The starting design is a 116-residue nanobody modelled against the ATP-dependent Clp protease adaptor protein ClpS from Leptospiraceae. It sits on a helical face of the target, using all three CDR loops and a little of its framework. Every structure and outcome here comes from a prediction of the interface, not from an experiment.

Target sequence: MTGAGVSQPSILEETEVRPRRNDGPWKVVLWDDDFHTYEYVIEMLMDVCQMPWEKAFQHAVEVDTKKKTIVFSGELEHAEFVHERILNYGPDPRMSSSKGSMTATLEQ

Starting design: QLQLVESGGGLVQAGGSMRLSCAASGSVPFYSDGWHRQAPGKQRELVAAILGSLTNYDDSVKGRFTISRDNTKNTVYLQMNSLKVEDTAVYYCARFEYTDDIPSYWGQGTQVTVSS

Computed backbone of the complex, before any changes:
Amino acid sequence: MTGAGVSQPSILEETEVRPRRNDGPWKVVLWDDDFHTYEYVIEMLMDVCQMPWEKAFQHAVEVDTKKKTIVFSGELEHAEFVHERILNYGPDPRMSSSKGSMTATLEQ
Amino acid sequence: QLQLVESGGGLVQAGGSMRLSCAASGSVPFYSDGWHRQAPGKQRELVAAILGSLTNYDDSVKGRFTISRDNTKNTVYLQMNSLKVEDTAVYYCARFEYTDDIPSYWGQGTQVTVSS
Repeated sequence: MTGAGVSQPSILEETEVRPRRNDGPWKVVLWDDDFHTYEYVIEMLMDVCQMPWEKAFQHAVEVDTKKKTIVFSGELEHAEFVHERILNYGPDPRMSSSKGSMTATLEQ
Repeated sequence: QLQLVESGGGLVQAGGSMRLSCAASGSVPFYSDGWHRQAPGKQRELVAAILGSLTNYDDSVKGRFTISRDNTKNTVYLQMNSLKVEDTAVYYCARFEYTDDIPSYWGQGTQVTVSS
């Protein structure tokens, strides 16, 4: 019996089950891009992370110079909230080339 | 070296107005300007900050104080209206360049005294 049982190429679907530990800290990492101004980053971080101007400015300089900055560190649920707020903050109205939010990742 | 020089302070009656100026000599990249104040026995606090078109104010001064900047004169201003006795403090201009949560450069301060 000739097998038409040539299996399909294995489907490497990502069904990764993430660890459920809340041993923290969970980090929200903001990544640099060319589509958001210093003003946007400062305003966004003050709003999303409740940080004072001085810290928001420090983060804006850091993301510009080092390409990423950690803007939150703490419990998973709060980190997820901050992460979602960043991703939904929207484009920079000061730049016509800005089409959406900055990139952020949730990392442990 | 960058130097910041404040002017415009003095004595004013409550309800009055005053404009502070801060002239900078020299330049640095990547900066934000601000005004801080320190009342007797209190810690220095940020009153207003500006970068480009973005401004921010302490809640106690919102609607009364306006920060602005004249880039051609390398000068930042604080317009203070409807002054209250609790606004009495030494006012410092500051420039943030790279921070560990503190400004990089400070002026020497100018006294503002609001009398009732």

Numbering is sequential along each chain, not by an antibody scheme. The target's Trp53 is surrounded by the binder's Ser32 in CDR1, which hydrogen-bonds to it, Leu46 in the framework, and Ala49, Leu51, Leu54 and Asn56 in CDR2. The target's Phe57 meets the binder's Ser32, Leu51 and, from CDR3, Phe96. Binder Phe30 rests against target Tyr38. All mutations are in the binder.

Trial 1 applies I50V, N56Q and D100S to the starting design and is predicted to be deleterious. Asn56 lies against target Trp53 beforehand, Ile50 grazes it, and Asp100 has no consistent partner. The variant cannot be placed reliably on the target. A longer amide at position 56 may fit poorly, but the three effects cannot be separated.

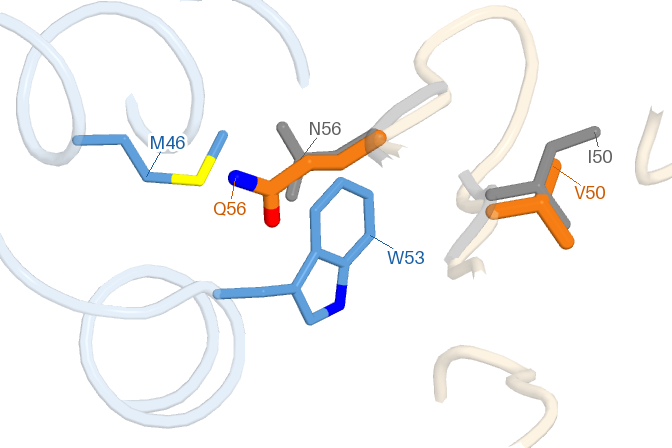
N56Q and I50V near target Met46 and Trp53, with old side chains in gray, new ones in orange and target residues in blue. The close-ups each come from a single predicted structure, whose polar contacts are dashed; the text counts only contacts that most of the models share.

Trial 2, with Y31V, A49G and F96T, is expected to hurt badly. In the starting design Tyr31 brushes target Phe57, Ala49 meets target Trp53, and Phe96 covers target Glu54 and Phe57. All three side chains shrink, and no dependable pose remains, plausibly because too much nonpolar surface is gone.

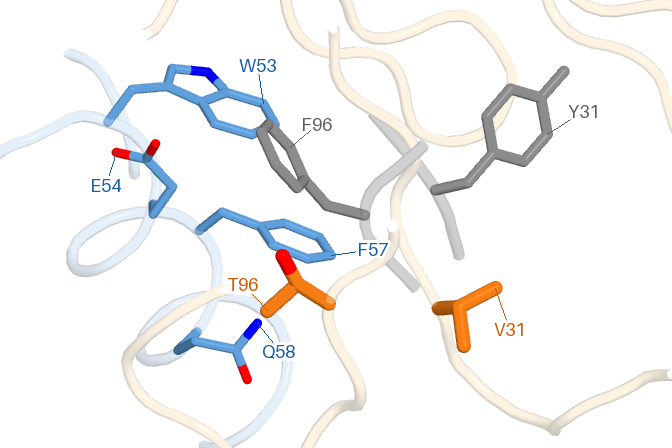
F96T and Y31V with target Trp53, Glu54, Phe57 and Gln58.

Trial 3 combines L51H, F96I and D101S and is far inferior by the score. Leu51 originally spans target Glu39, Trp53 and Phe57, while Asp101 makes no lasting contact. A polar histidine at 51 and the loss of the ring at 96 may both disturb the packing around target Phe57. The placement becomes uncertain, and the starting design stays.

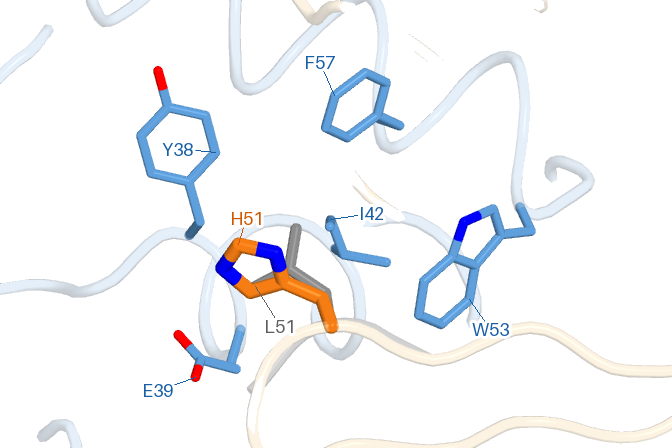
L51H, laid onto the earlier design's pose, among target Tyr38, Glu39, Ile42, Trp53 and Phe57.

Trial 4, S32A alone, is predicted to be neutral. Alanine still touches target Trp53 and Phe57 but has no hydroxyl for the hydrogen bond. Binder Leu46 gains contact with target Glu54, while Leu51 and Leu54 lose theirs with target Trp53. The changes appear to balance, and the mutation is not kept.

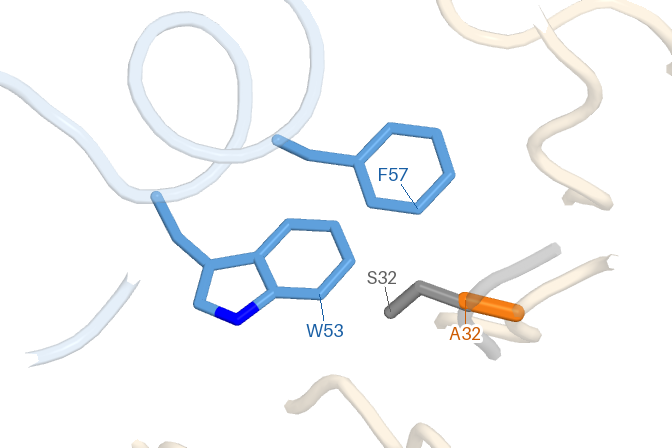
S32A beside target Trp53 and Phe57.

Trial 5 introduces F30R, which is predicted to be beneficial. Where phenylalanine leans on target Tyr38, arginine runs along target Val61 and Thr65 and forms a salt bridge with target Asp64. Its long aliphatic stem and positive tip seem well matched to a patch with both nonpolar surface and a carboxylate. This becomes the best design so far.

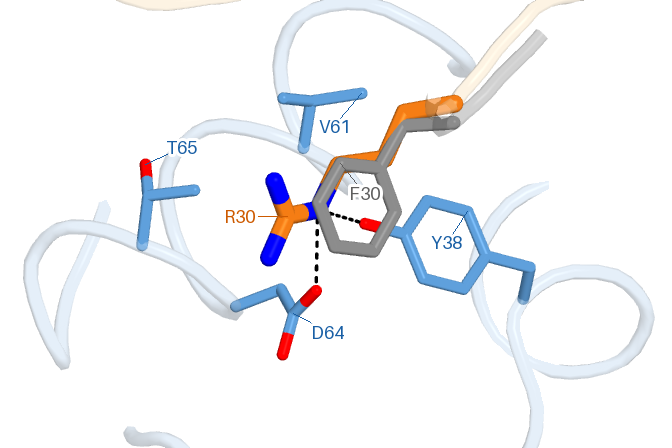
F30R with target Tyr38, Val61, Asp64 and Thr65.

Trial 6 adds I102G to the Arg30 design and is predicted to be strongly deleterious. Ile102 has no persistent target contact in this design, so the contacts do not explain why the variant lacks a reliable pose. Glycine may loosen CDR3 or remove support within the nanobody.

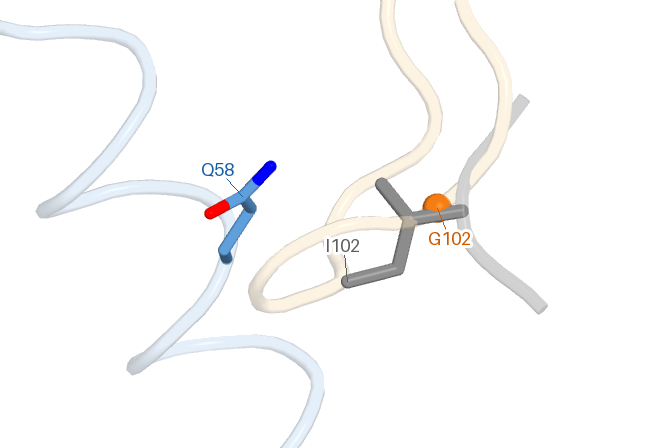
I102G, laid onto the earlier design's pose, near target Gln58.

In trial 7, R30L, A49G and G52S together are expected to hurt considerably. Leu30 turns to target Tyr38, giving up the salt bridge to target Asp64, and Gly49 hardly reaches target Trp53. Ser52 meets target Glu39 more fully than glycine does, but binder Ser53 loses its backbone hydrogen bond to that residue, and binder Phe96 leaves target Gln58. The losses seem to outweigh the gain.

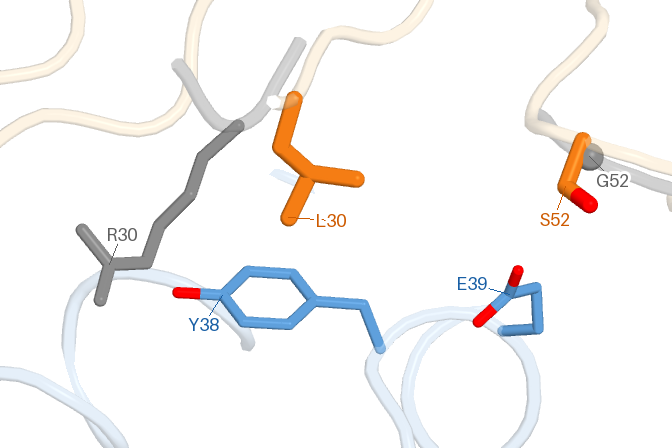
R30L and G52S with target Tyr38 and Glu39, the old binder laid onto the new pose.

Trial 8 makes A49I, L54I and Y98A, and by the score it is much inferior. Beforehand, Ala49 sits against target Trp53, Leu54 lies across target Glu39, Ile42, Glu43 and Trp53, and Tyr98 touches target Val61. No convincing complex emerges afterwards. Crowding at 49, altered branching at 54 and the missing ring at 98 are all possible causes.

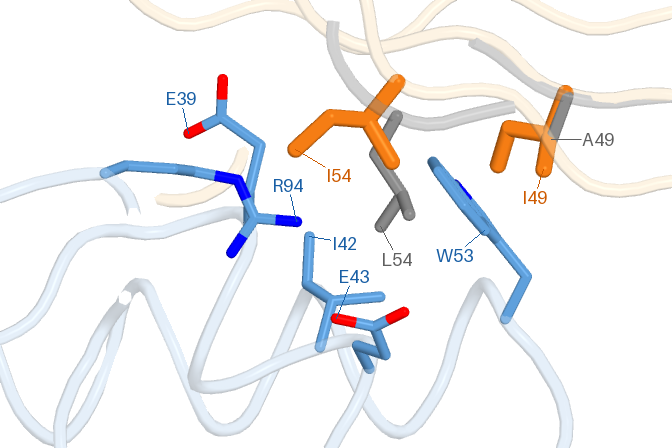
L54I and A49I, laid onto the earlier design's pose, with target Glu39, Ile42, Glu43, Trp53 and Arg94.

Trial 9 repeats S32A, now alongside Arg30, and the prediction is strongly deleterious. The hydroxyl that bonds to target Trp53 is again removed, but this time the binder has no trustworthy placement. The contacts do not explain the difference from trial 4; the effect may depend on the surrounding sequence.

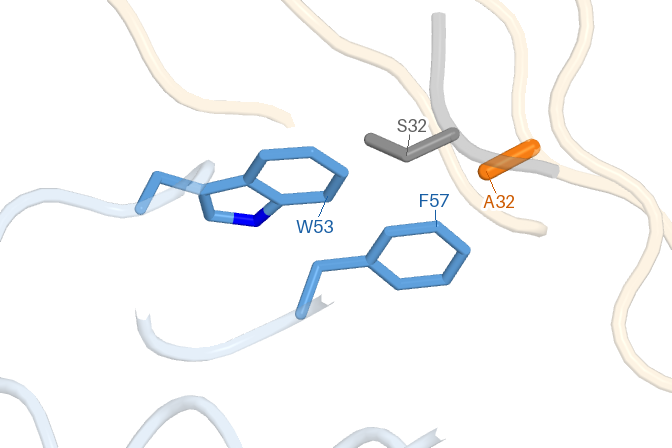
S32A in the Arg30 design, with target Trp53 and Phe57.

Trial 10, Y31T, is expected to hurt. Tyrosine and threonine both only skim target Phe57, yet binder Leu51 loses contact with that ring and binder Ser53 loses its backbone hydrogen bond to target Glu39. This suggests that Tyr31 acts indirectly, its bulk helping to position CDR2.

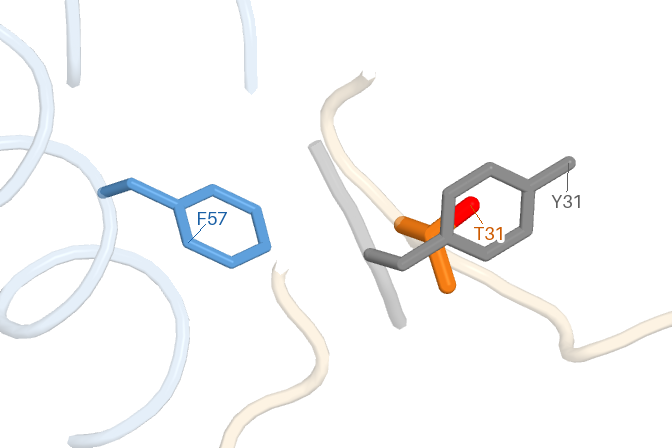
Y31T next to target Phe57.

Trial 11 tests F96W and comes out about level by the score. Phenylalanine contacts target Glu54, Phe57 and Gln58, of which tryptophan keeps only Phe57. Binder Leu46, Asn56 and Tyr98 pick up target Glu54, Met46 and Tyr38, respectively, but Ser32 loses its hold on target Trp53 and Ser53 its backbone bond to target Glu39. The larger ring apparently just redistributes contacts, and Phe96 stays.

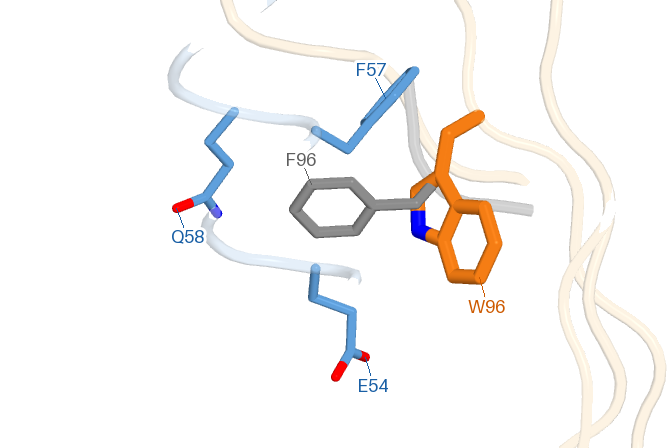
F96W with target Glu54, Phe57 and Gln58.

Trial 12, S32G, is expected to hurt severely. Glycine removes both the hydroxyl that bonds to target Trp53 and the side-chain carbon beside target Trp53 and Phe57. The pose becomes unreliable, perhaps because of a gap at the interface or a more flexible backbone.

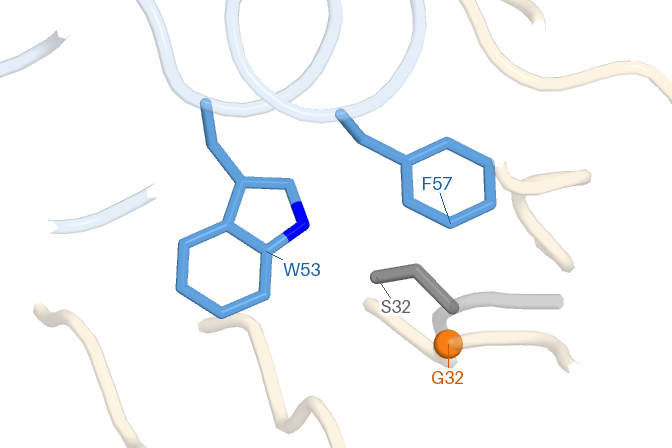
S32G, laid onto the earlier design's pose, beside target Trp53 and Phe57.

Trial 13 brings together R30Y, F96V and D100Y and is far inferior to the best design so far. Tyrosine cannot reproduce the salt bridge to target Asp64, and valine has less reach than Phe96 across target Glu54, Phe57 and Gln58. Asp100 has only a marginal contact to lose, with target Lys66. With no credible pose for the variant, the cause remains unassigned.

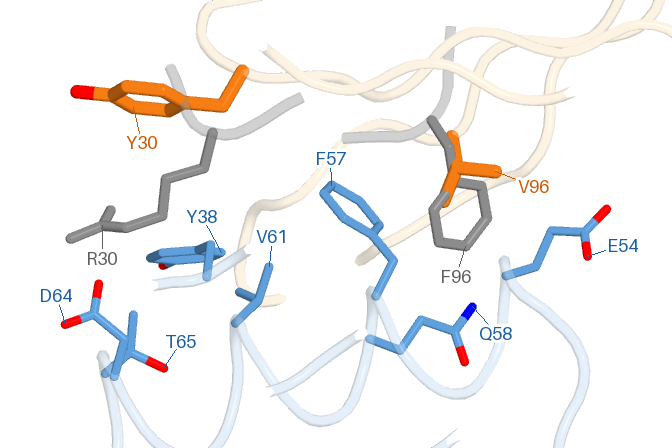
F96V and R30Y with target Tyr38, Glu54, Phe57, Gln58, Val61, Asp64 and Thr65.

Trial 14 makes S32F, predicted to be highly deleterious. A bulky ring replaces the small serine that sits against target Trp53 and Phe57, and the binder no longer settles into a clear position. Aromatic rings often pair well, but there is probably no room for another here.

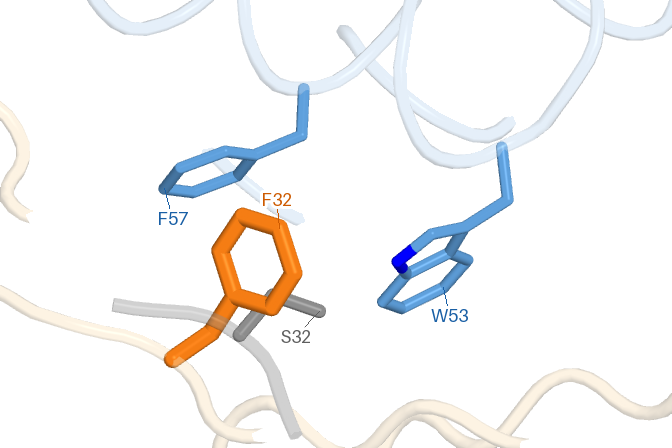
S32F with target Trp53 and Phe57.

Trial 15 combines S32A, N56H and P103Y and is superior by the score. Ala32 stays against target Trp53 and Phe57 without the hydrogen bond. His56 keeps asparagine's contact with target Trp53 and adds target Met46, plausibly because its ring offers a broader surface. Position 103 has no regular target contact before or after.

Elsewhere, binder Tyr98 gains target Tyr38 and Phe57, and Leu46 gains target Glu54, while Leu51 and Leu54 release target Trp53 and Phe96 releases target Gln58. Since S32A alone is strongly deleterious in this background, one or both of its companions presumably compensate. All three mutations join F30R in the best design so far.

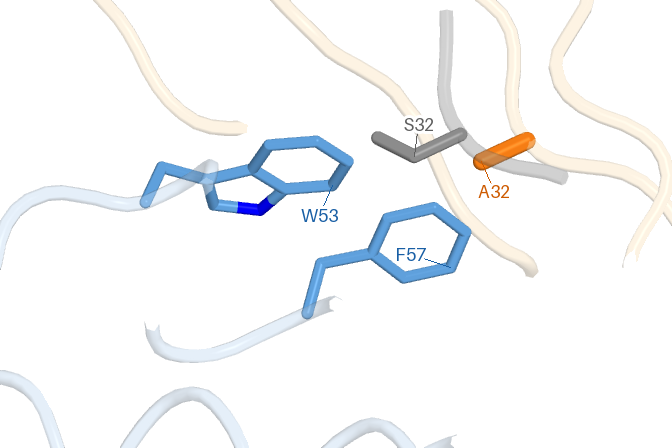
S32A in the trial 15 variant, with target Trp53 and Phe57.

Trial 16, Y98V, is predicted to be deleterious relative to that design. Valine retains contact with target Phe57 and Val61 but misses target Tyr38, and binder Arg30 loses its hydrogen bond to that same tyrosine. The longer aromatic side chain seems to tie this part of the interface together.

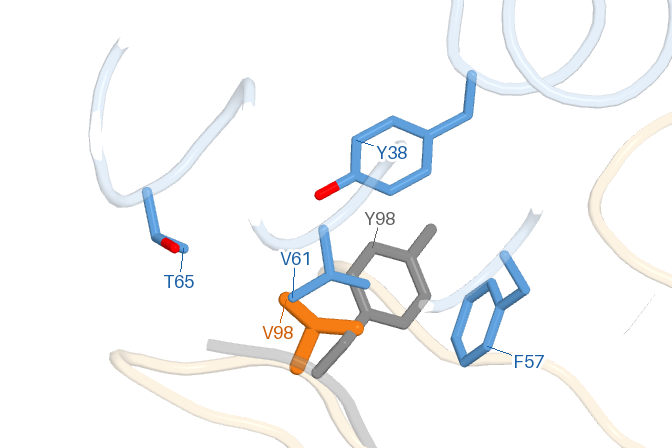
Y98V with target Tyr38, Phe57, Val61 and Thr65.

Trial 17 carries R30Y, S53R and I102V and is expected to hurt greatly. In the best design so far, Arg30 bonds to target Tyr38 and Asp64, Ser53 hydrogen-bonds to target Glu39 and Arg94, and Ile102 now rests on target Phe57, Gln58 and Val61. The variant's placement is unresolved. Losing the salt bridge, putting a positive charge near target Arg94 and shortening residue 102 could each contribute.

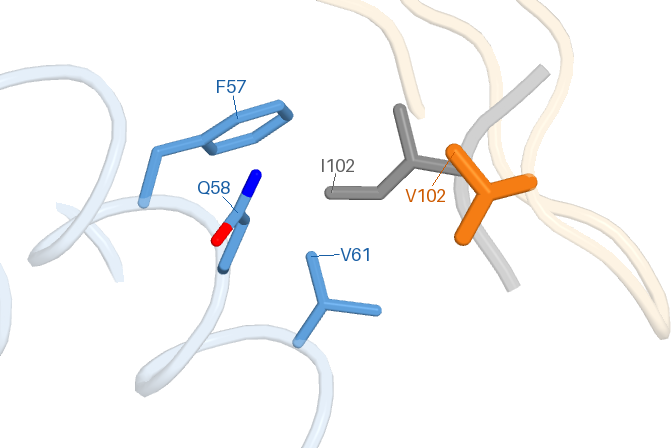
I102V, laid onto the earlier design's pose, with target Phe57, Gln58 and Val61.

Trial 18, with A49V, H56T and Y98V, is far inferior by the score. Val49 still meets target Trp53, and Thr56 still meets target Met46 and Trp53, but Val98 again misses target Tyr38 and binder Ala32 loses target Phe57. The setback exceeds that of Y98V alone, suggesting that a β-branched residue at 49, 56 or both fits poorly despite keeping the same partners.

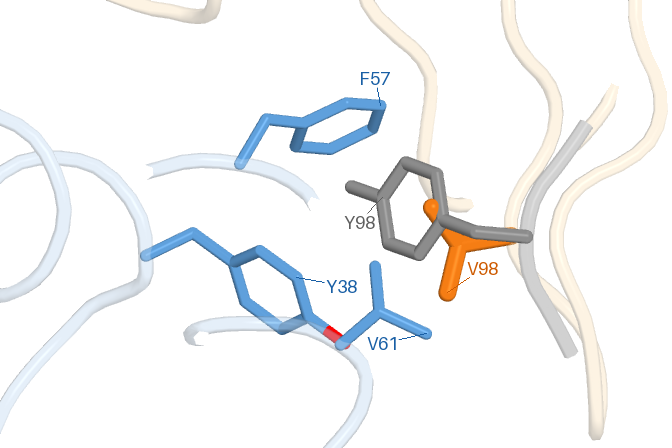
Y98V in the trial 18 variant, with target Tyr38, Phe57 and Val61.

The best design overall comes from trial 15. It carries F30R, S32A, N56H and P103Y, is far superior to the starting design by the score, and has a confidently predicted interface.

Final design: QLQLVESGGGLVQAGGSMRLSCAASGSVPRYADGWHRQAPGKQRELVAAILGSLTHYDDSVKGRFTISRDNTKNTVYLQMNSLKVEDTAVYYCARFEYTDDIYSYWGQGTQVTVSS

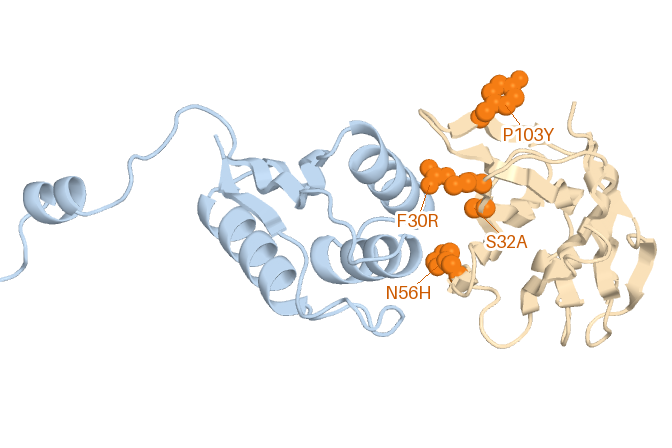
The whole final complex, with the target in pale blue, the binder in pale orange and the side chains that differ from the start as orange spheres.

The predictions favor a binder that encloses the target's Trp53 and Phe57 with small side chains close in and larger, mostly nonpolar ones around them. Binder position 32 suits serine or, depending on the other residues, alanine, while glycine and phenylalanine are strongly disfavored. Alanine appears to suit 49, though its replacements occur only in combinations. Leucines at 46, 51 and 54 and histidine at 56 extend the cover over the target's Glu54, Glu39, Ile42 and Met46, although the contribution of His56 cannot be separated from that of Tyr103.

In CDR3, the predictions favor an aromatic residue at 96 against target Phe57, with phenylalanine and tryptophan about equal, a tyrosine at 98 that reaches target Tyr38, and an isoleucine at 102 by target Phe57, Gln58 and Val61. The favored polar anchors are arginine at 30, paired with target Asp64 and Tyr38, and serine at 53, bonded to target Glu39 and Arg94. The predictions argue against introducing glycine at 32 or 102, trimming the binder's aromatic rings at 31, 96 or 98, or giving up the positive charge at 30.